# Tuning a nanobody against an arsenical resistance repressor

An aspartate sits beside a cysteine near the end of a helix in our target, a bacterial helix-turn-helix repressor of the arsenical resistance operon. The site around it spans several helices, strands and loops, and mixes charged side chains with hydrophobic ones. Our binder is a nanobody, with three binding loops called CDR1, CDR2 and CDR3. Every structure and every effect on binding described here comes from computation, not from an experiment.

The target sequence: MEQNYKAYAKSLKVLSDETRLKIMDLLGEGELCACELLEEFSITQPTLSYHMKMLCDSGLVVSRKDGSMVKYTLNHDSLDDLKAFFKHMASGMLV

The starting nanobody: EVQLVESGGGLVQPGGSLRLSCAASGFEFEFHSMSWVRQAPGKGLEWVADIDSLGDDTYYVDSVKGRFTISRDNAKKSLYLQMNSLRAEDTAVYYCAIIIPLYSSSYKIQHRGQGTLVTVSS

This is the structural model for those sequences.
């Protein structure tokens, strides 16, 4: 139980950014490549790469290579776990 | 396709040392935290150690603290586990892994390799 607070704090710190929140929202619809994500933002590719590194390091997003292209997906298991944590806190009695 | 390939296992006497290696491909290795997990004969999986994407933060299960050192080389896409002062209880198949931390202090394995066997026996 105590170990989860450190992991949750890391995830929440990563999510405390407008660009990363929008990236998460876009990935909610399915797997996207860096080029597709770049079309949604006025940022450079190195800036996007920084955000994706933060999201991947926290476990909220996973990467895979498809030929020369990198693709990203949401880690729904991580999100479901974070959601369950908030539900527990809000209810006090519900699990 | 994400691939993790462990190597460096073998037979070693108690008090001995081994260094495990893991070659990673198919993903942006340098973006992801990595883990070692192990499975002793007839037992379930046990988390052993974690390292963040930069190699700055490391964490260990209590039974291996001070004996094992996790490290990574992002340029080589490689993860390592230096195991010193080995004990019979360290006998297990060791897996290089990407894990998902969970609310209940448990985890799920996202990806792992086929493992490398470490046997500590006199």
């Amino acid at each position: 139980m105590e170990q989860n607070y450190k992991a949750y704090a890391k995830s929440l710190k990563v999510l405390s950014d407008e660009t990363r929140l929008k990236i998460m929202d876009l990935l909610g619809e399915g797997e996207l490549c860096a080029c597709e994500l770049l079309e949604e933002f006025s940022i450079t590719q190195p800036t996007l790469s920084y955000h994706m590194k933060m999201l991947c390091d926290s476990g909220l997003v996973v990467s895979r290579k498809d030929g020369s292209m990198v693709k990203y997906t949401l880690n729904h298991d991580s999100l479901d776990d974070l959601k369950a944590f908030f539900k527990h806190m809000a209810s006090g009695m519900l699990v | 396709e994400v691939q993790l390939v462990e190597s460096g296992g073998g037979l070693v006497q108690p008090g001995g040392s081994l260094r495990l290696s893991c070659a990673a491909s198919g993903f942006e290795f340098e973006f992801h935290s990595m883990s070692w997990v192990r499975q002793a004969p007839g037992k379930g999986l046990e988390w052993v150690a974690d390292i963040d994407s930069l190699g700055d933060d490391t964490y260990y299960v209590d039974s291996v603290k001070g004996r094992f050192t996790i490290s990574r080389d992002n340029a080589k896409k490689s993860l390592y586990l230096q195991m010193n002062s080995l004990r019979a209880e360290d006998t297990a198949v060791y897996y290089c892994a990407i894990i998902i931390p969970l609310y209940s202090s448990s985890y799920k394995i996202q990806h792992r390799g086929q493992g490398t066997l470490v046997t500590v026996s006199s």

Residues are numbered sequentially along each chain, not by an antibody scheme. Each step makes one mutation in the best design so far, called the reference, and is compared with it.

Step 1. L102S, in CDR3, is predicted to leave the nanobody binding the target more tightly. The starting design cannot be placed reliably on the target, whereas the variant settles with the backbone of S102 hydrogen-bonded to target N4. A small polar residue may suit this spot better than a greasy leucine, though there are no earlier contacts to compare. The variant becomes the reference.

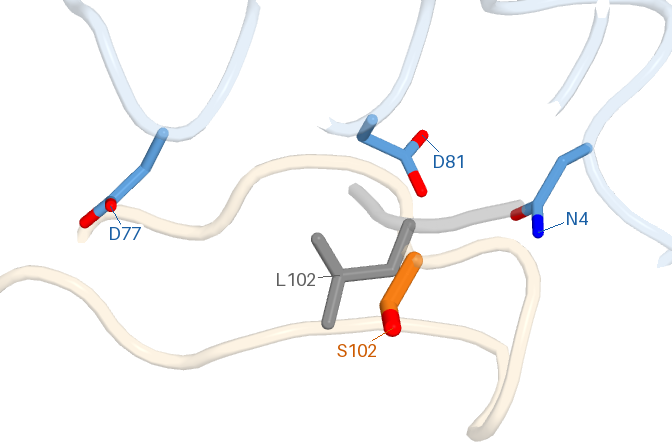
L102S with target N4, D77 and D81, showing the old side chain in gray, the new one in orange and target residues in blue. Only one of the repeated predictions is pictured each time, with dashes for its possible hydrogen bonds; some don't hold up in repeat predictions, and the text doesn't count them.

Step 2. If you make E28P in CDR1, predicted binding goes down. E28 lies against target S63, V70 and Y72, hydrogen-bonding to Y72 through its side chain and to S63 through its backbone. With proline, no dependable pose emerges. Proline lacks the polar tip and constrains the backbone, either of which could spoil the fit against these strands. E28 stays.

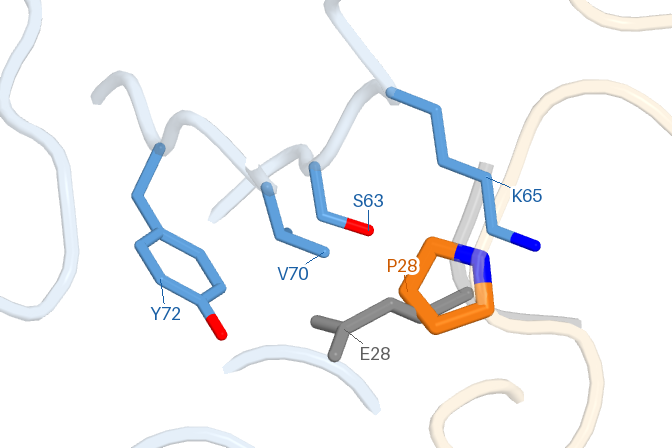
E28P with target S63, K65, V70 and Y72.

Step 3. Under F31H, also in CDR1, the modelled interface becomes much weaker. F31 rests on target M52, K53 and C56 and shares a backbone hydrogen bond with target D57, the aspartate beside that cysteine. The histidine variant has no convincing placement. Its smaller, more polar ring is probably a poor cover for this largely nonpolar patch, and F31 is kept.

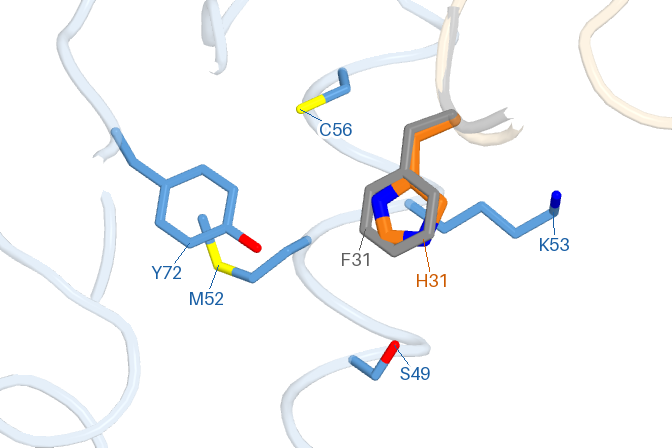
F31H with target S49, M52, K53, C56 and Y72.

Step 4. The prediction for Y103N, in CDR3, is roughly affinity-neutral. Y103 leans on target F85 and H88, with a side-chain hydrogen bond to H88 and a backbone one to D81. Asparagine only grazes target E2, N4 and D81. Elsewhere, packing on target Y72, K53 and D77 is lost, but binder H32 and S53 gain hydrogen bonds and binder I98 meets target V62. These shifts may cancel out. The reference keeps Y103.

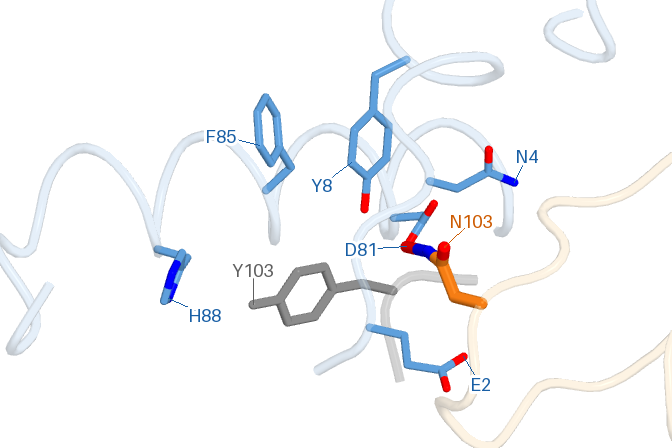
Y103N with target E2, N4, Y8, D81, F85 and H88.

Step 5. With S102N, computed affinity stays near that of the reference. The backbone hydrogen bond to target N4 gives way to light contact with target N4, Y8 and D81. That bond therefore looks dispensable, and the benefit in step 1 may owe more to exchanging leucine for something polar. S102 remains.

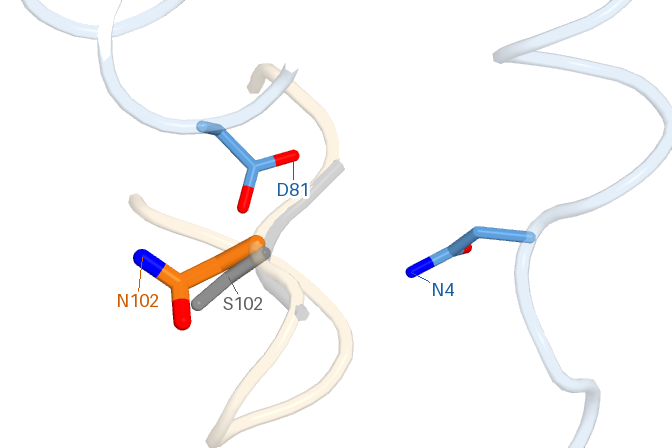
S102N with target N4 and D81.

Step 6. D50V, in CDR2, is expected to leave the nanobody binding far less tightly. D50 has no lasting contact with the target, yet the valine variant cannot be docked with confidence. The contacts do not explain this, although D50 might help organize the nanobody's own loops. The mutation is dropped.

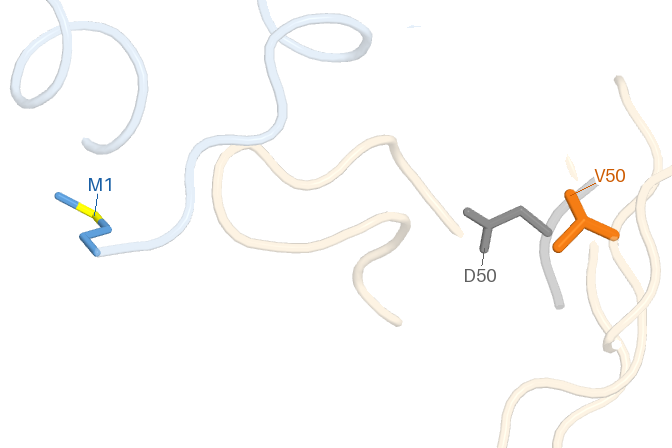
D50V with target M1.

Step 7. If you make E28W, modelled binding falls. Glutamate's contacts with target S63, V70 and Y72 are replaced by an uncertain pose. Since both rigid proline and bulky tryptophan do worse, this position seems to favor a flexible side chain that can lie along the strands and bond to Y72. The reference is unchanged.

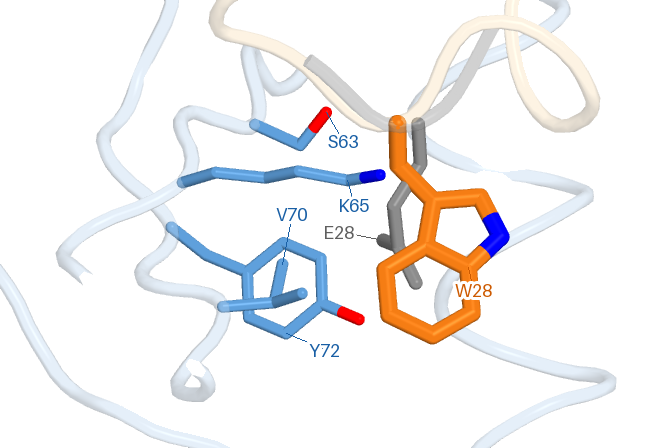
E28W with target S63, K65, V70 and Y72.

Step 8. Under S106G, in CDR3, the predicted interface becomes stronger. S106 makes a backbone hydrogen bond to target N4, while glycine merely brushes target M1 and N4, so the contacts do not account for the gain. Glycine may let the loop adopt a more comfortable shape. The new reference carries L102S and S106G.

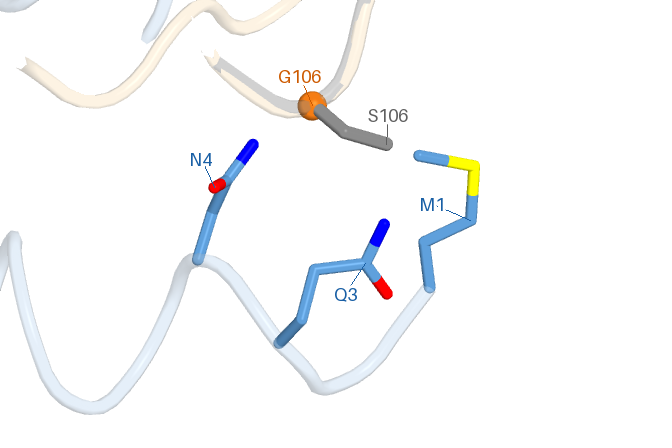
S106G with target M1, Q3 and N4.

Step 9. The prediction for Y59E, in CDR2, is affinity-enhancing. Tyrosine simply rests against target K6, whereas glutamate forms a salt bridge with it. The binder's own D57 also gains a salt bridge to that lysine. A pair of carboxylates plausibly suits its positive charge better than an aromatic ring does. Y59E joins the reference.

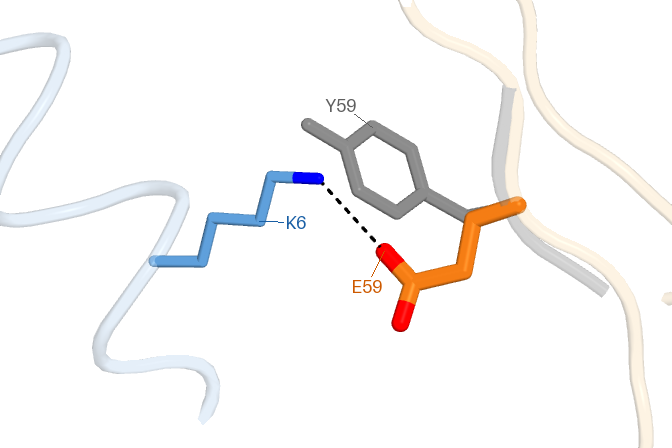
Y59E with target K6.

Step 10. With G26L, in CDR1, predicted affinity is essentially retained. Glycine and leucine make the same backbone-to-backbone hydrogen bond with target K65. The added side chain finds no contact of its own, which fits the lack of change. The reference keeps glycine.

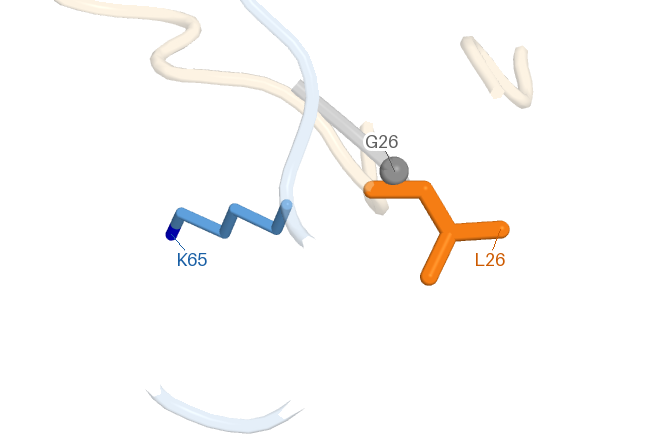
G26L with target K65.

Step 11. H32L, in CDR1, is predicted to leave the nanobody binding much less tightly. H32 sits against target C56 and V62 while hydrogen-bonding to target S63, and the leucine variant finds no reliable pose. Leucine offers hydrophobic surface but neither a flat ring nor a polar atom, and this spot may need both. H32 stays.

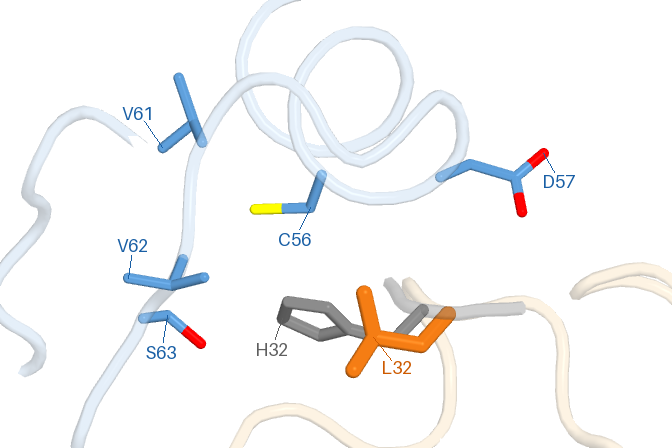
H32L with target C56, D57, V61, V62 and S63.

Step 12. If you make D57N in the binder's CDR2, computed binding goes down. The aspartate's salt bridge to target K6 disappears, and asparagine holds no steady contact in its place. Because the two side chains are almost the same size and shape, the charge is the likely reason. The aspartate is kept.

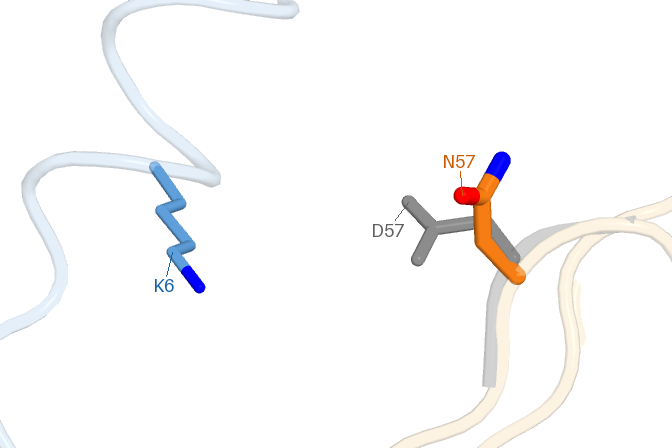
Binder mutation D57N with target K6.

Step 13. Under G26V, the modelled interface becomes far weaker. Where glycine bonds to the backbone of target K65, valine leaves the whole placement in doubt. Size alone is an unlikely cause, since leucine is tolerated. Valine branches right next to the backbone and may resist the conformation this turn needs. G26 remains.

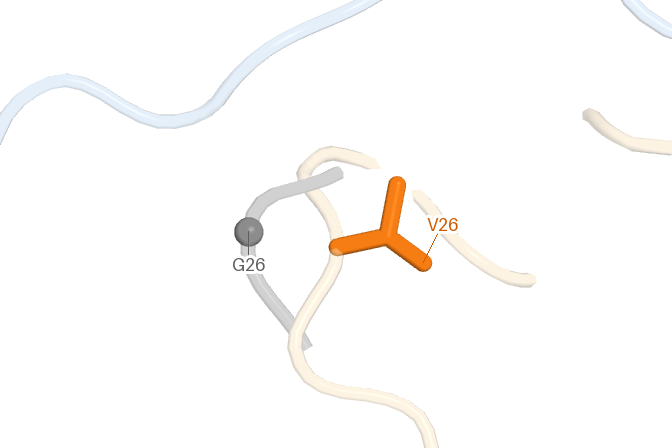
G26V, with the variant laid onto the earlier design's pose and no target residue close enough to draw.

Step 14. The prediction for Y107Q, in CDR3, is strongly affinity-reducing. Y107 has no persistent target contact, yet the glutamine variant lacks a trustworthy pose. The contacts offer no explanation, though the ring may brace CDR3 against the rest of the nanobody. Y107 stays.

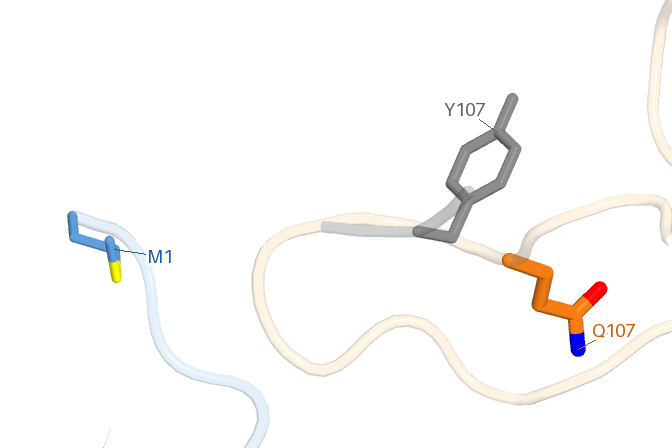
Y107Q with target M1.

Step 15. With P101Y, in CDR3, computed affinity falls far below the reference. Proline nestles against target A7 and Y8, while tyrosine touches N4 and A7 and loses Y8. A compact ring that also stiffens the loop seems better matched to this helix than a large aromatic one. The mutation is set aside.

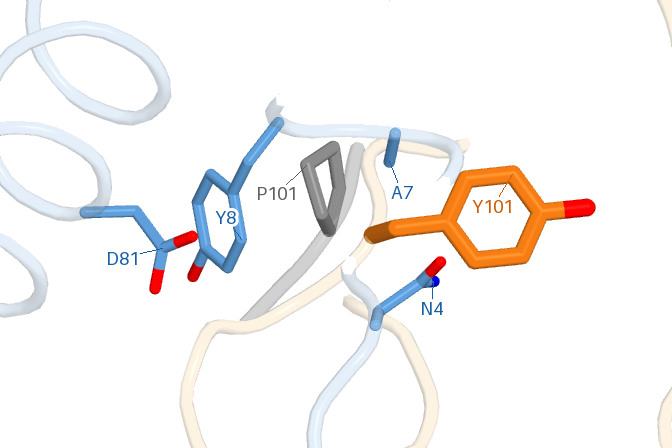
P101Y with target N4, A7, Y8 and D81.

Step 16. P101Q is expected to leave the nanobody binding less tightly. Glutamine preserves the packing on target A7 and Y8 and adds packing and a hydrogen bond at target N4. However, binder Y103 loses its backbone hydrogen bond to target Y8, a contact the reference now has. Both substitutions suggest that proline's control of loop shape matters more than extra local contact. P101 is kept.

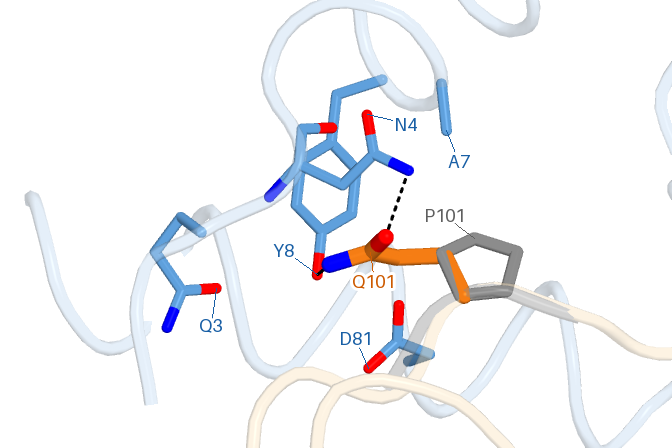
P101Q with target Q3, N4, A7, Y8 and D81.

Step 17. If you make Y103S, predicted binding drops sharply. Tyrosine's hold on target F85 and H88 goes, along with its backbone bonds to Y8 and D81, and serine only skims target M1, E2, Y8 and D81. Binder I100 picks up target N75, but binder L54 and P101 lose target K53 and Y8, respectively. Serine is probably too small to stand in for the ring. Y103 stays.

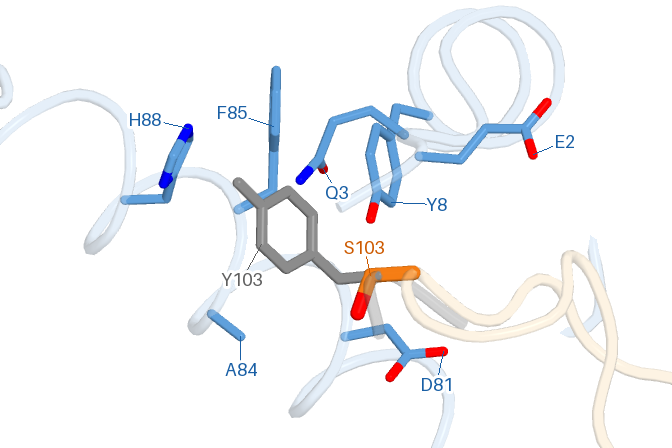
Y103S with target E2, Q3, Y8, D81, A84, F85 and H88.

Step 18. Under S53D, in CDR2, the computed interface becomes weaker. S53 fits against target D57 and hydrogen-bonds to it through both backbone and side chain. Aspartate keeps the packing and the backbone bond and gains a salt bridge to target K53, which also bonds to the backbone of binder E30. But it trades the side-chain bond for a negative charge beside target D57, a cost that likely outweighs those gains. S53 remains.

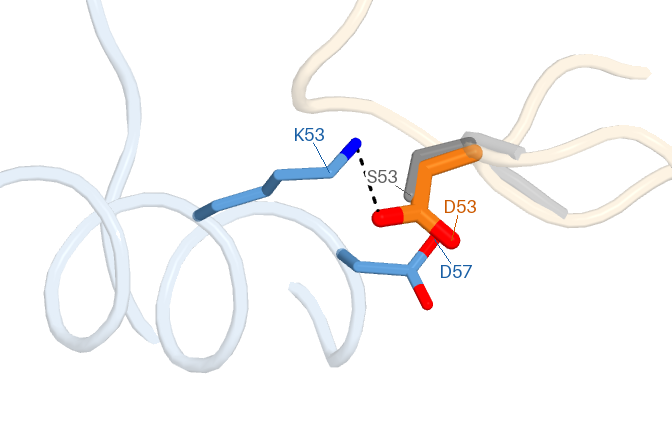
S53D with target K53 and D57.

Step 19. The prediction for Y103N, now made in a reference carrying S106G and Y59E, is affinity-reducing. Tyrosine's contacts with target Y8, D81, F85 and H88 give way to glancing ones with M1, E2, N4 and D81. Binder H32 and S53 again gain hydrogen bonds, but binder L54 loses target K53 and binder I100 loses target D77 and S78. Compared with step 4, there is also the bond to Y8 to lose, which may help explain why a once-neutral mutation now has a cost. Y103 is kept.

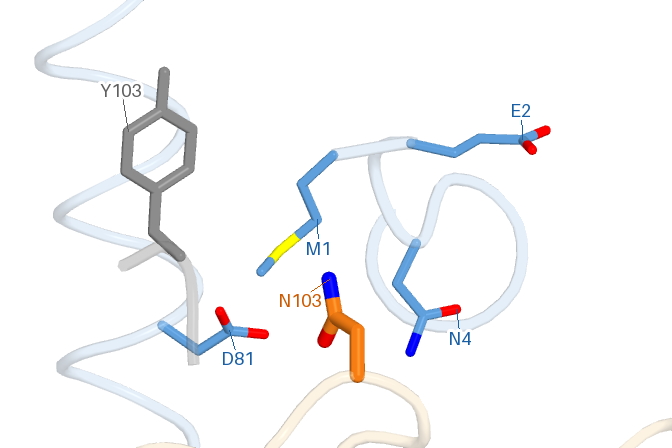
Y103N with target M1, E2, N4 and D81, with the old binder laid onto the new pose.

The best design overall is the reference from step 9, which combines L102S, S106G and Y59E. Its predicted binding is far better than that of the start, and its interface is modelled with moderate confidence.

Its sequence: EVQLVESGGGLVQPGGSLRLSCAASGFEFEFHSMSWVRQAPGKGLEWVADIDSLGDDTEYVDSVKGRFTISRDNAKKSLYLQMNSLRAEDTAVYYCAIIIPSYSSGYKIQHRGQGTLVTVSS

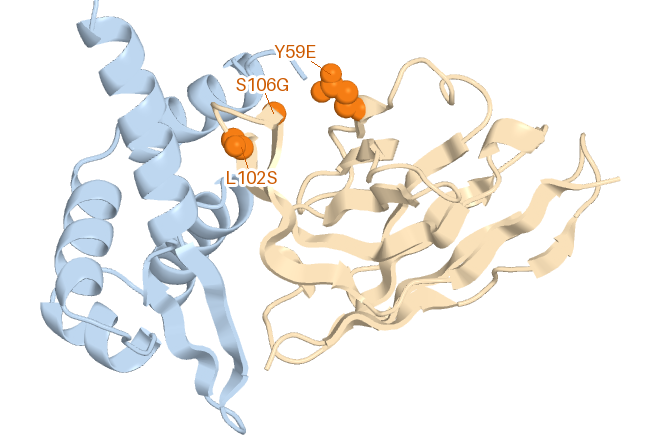
The whole final complex, with the target in pale blue, the binder in pale orange and the side chains that differ from the start as orange spheres.

So what does this target want from a binder? In CDR1, the predictions favor a flexible, polar glutamate at 28 against target S63, V70 and Y72, a hydrophobic ring at 31 over target M52, K53 and C56, and a histidine at 32 that both packs and hydrogen-bonds. Position 26 works through its backbone and accepts glycine or leucine, but not valine.

In CDR2, they favor acidic side chains at 57 and 59 to pair with target K6, and a neutral hydrogen-bond donor, serine, at 53 facing target D57. In CDR3, they favor proline at 101, a small polar residue at 102, tyrosine at 103 reaching target F85 and H88, and glycine at 106.

The predictions argue against adding negative charge beside target D57, shrinking the aromatic side chains at 31 and 103, or putting proline or tryptophan at 28. They also favor keeping binder D50 and Y107, which appear to matter even without a steady contact with the target.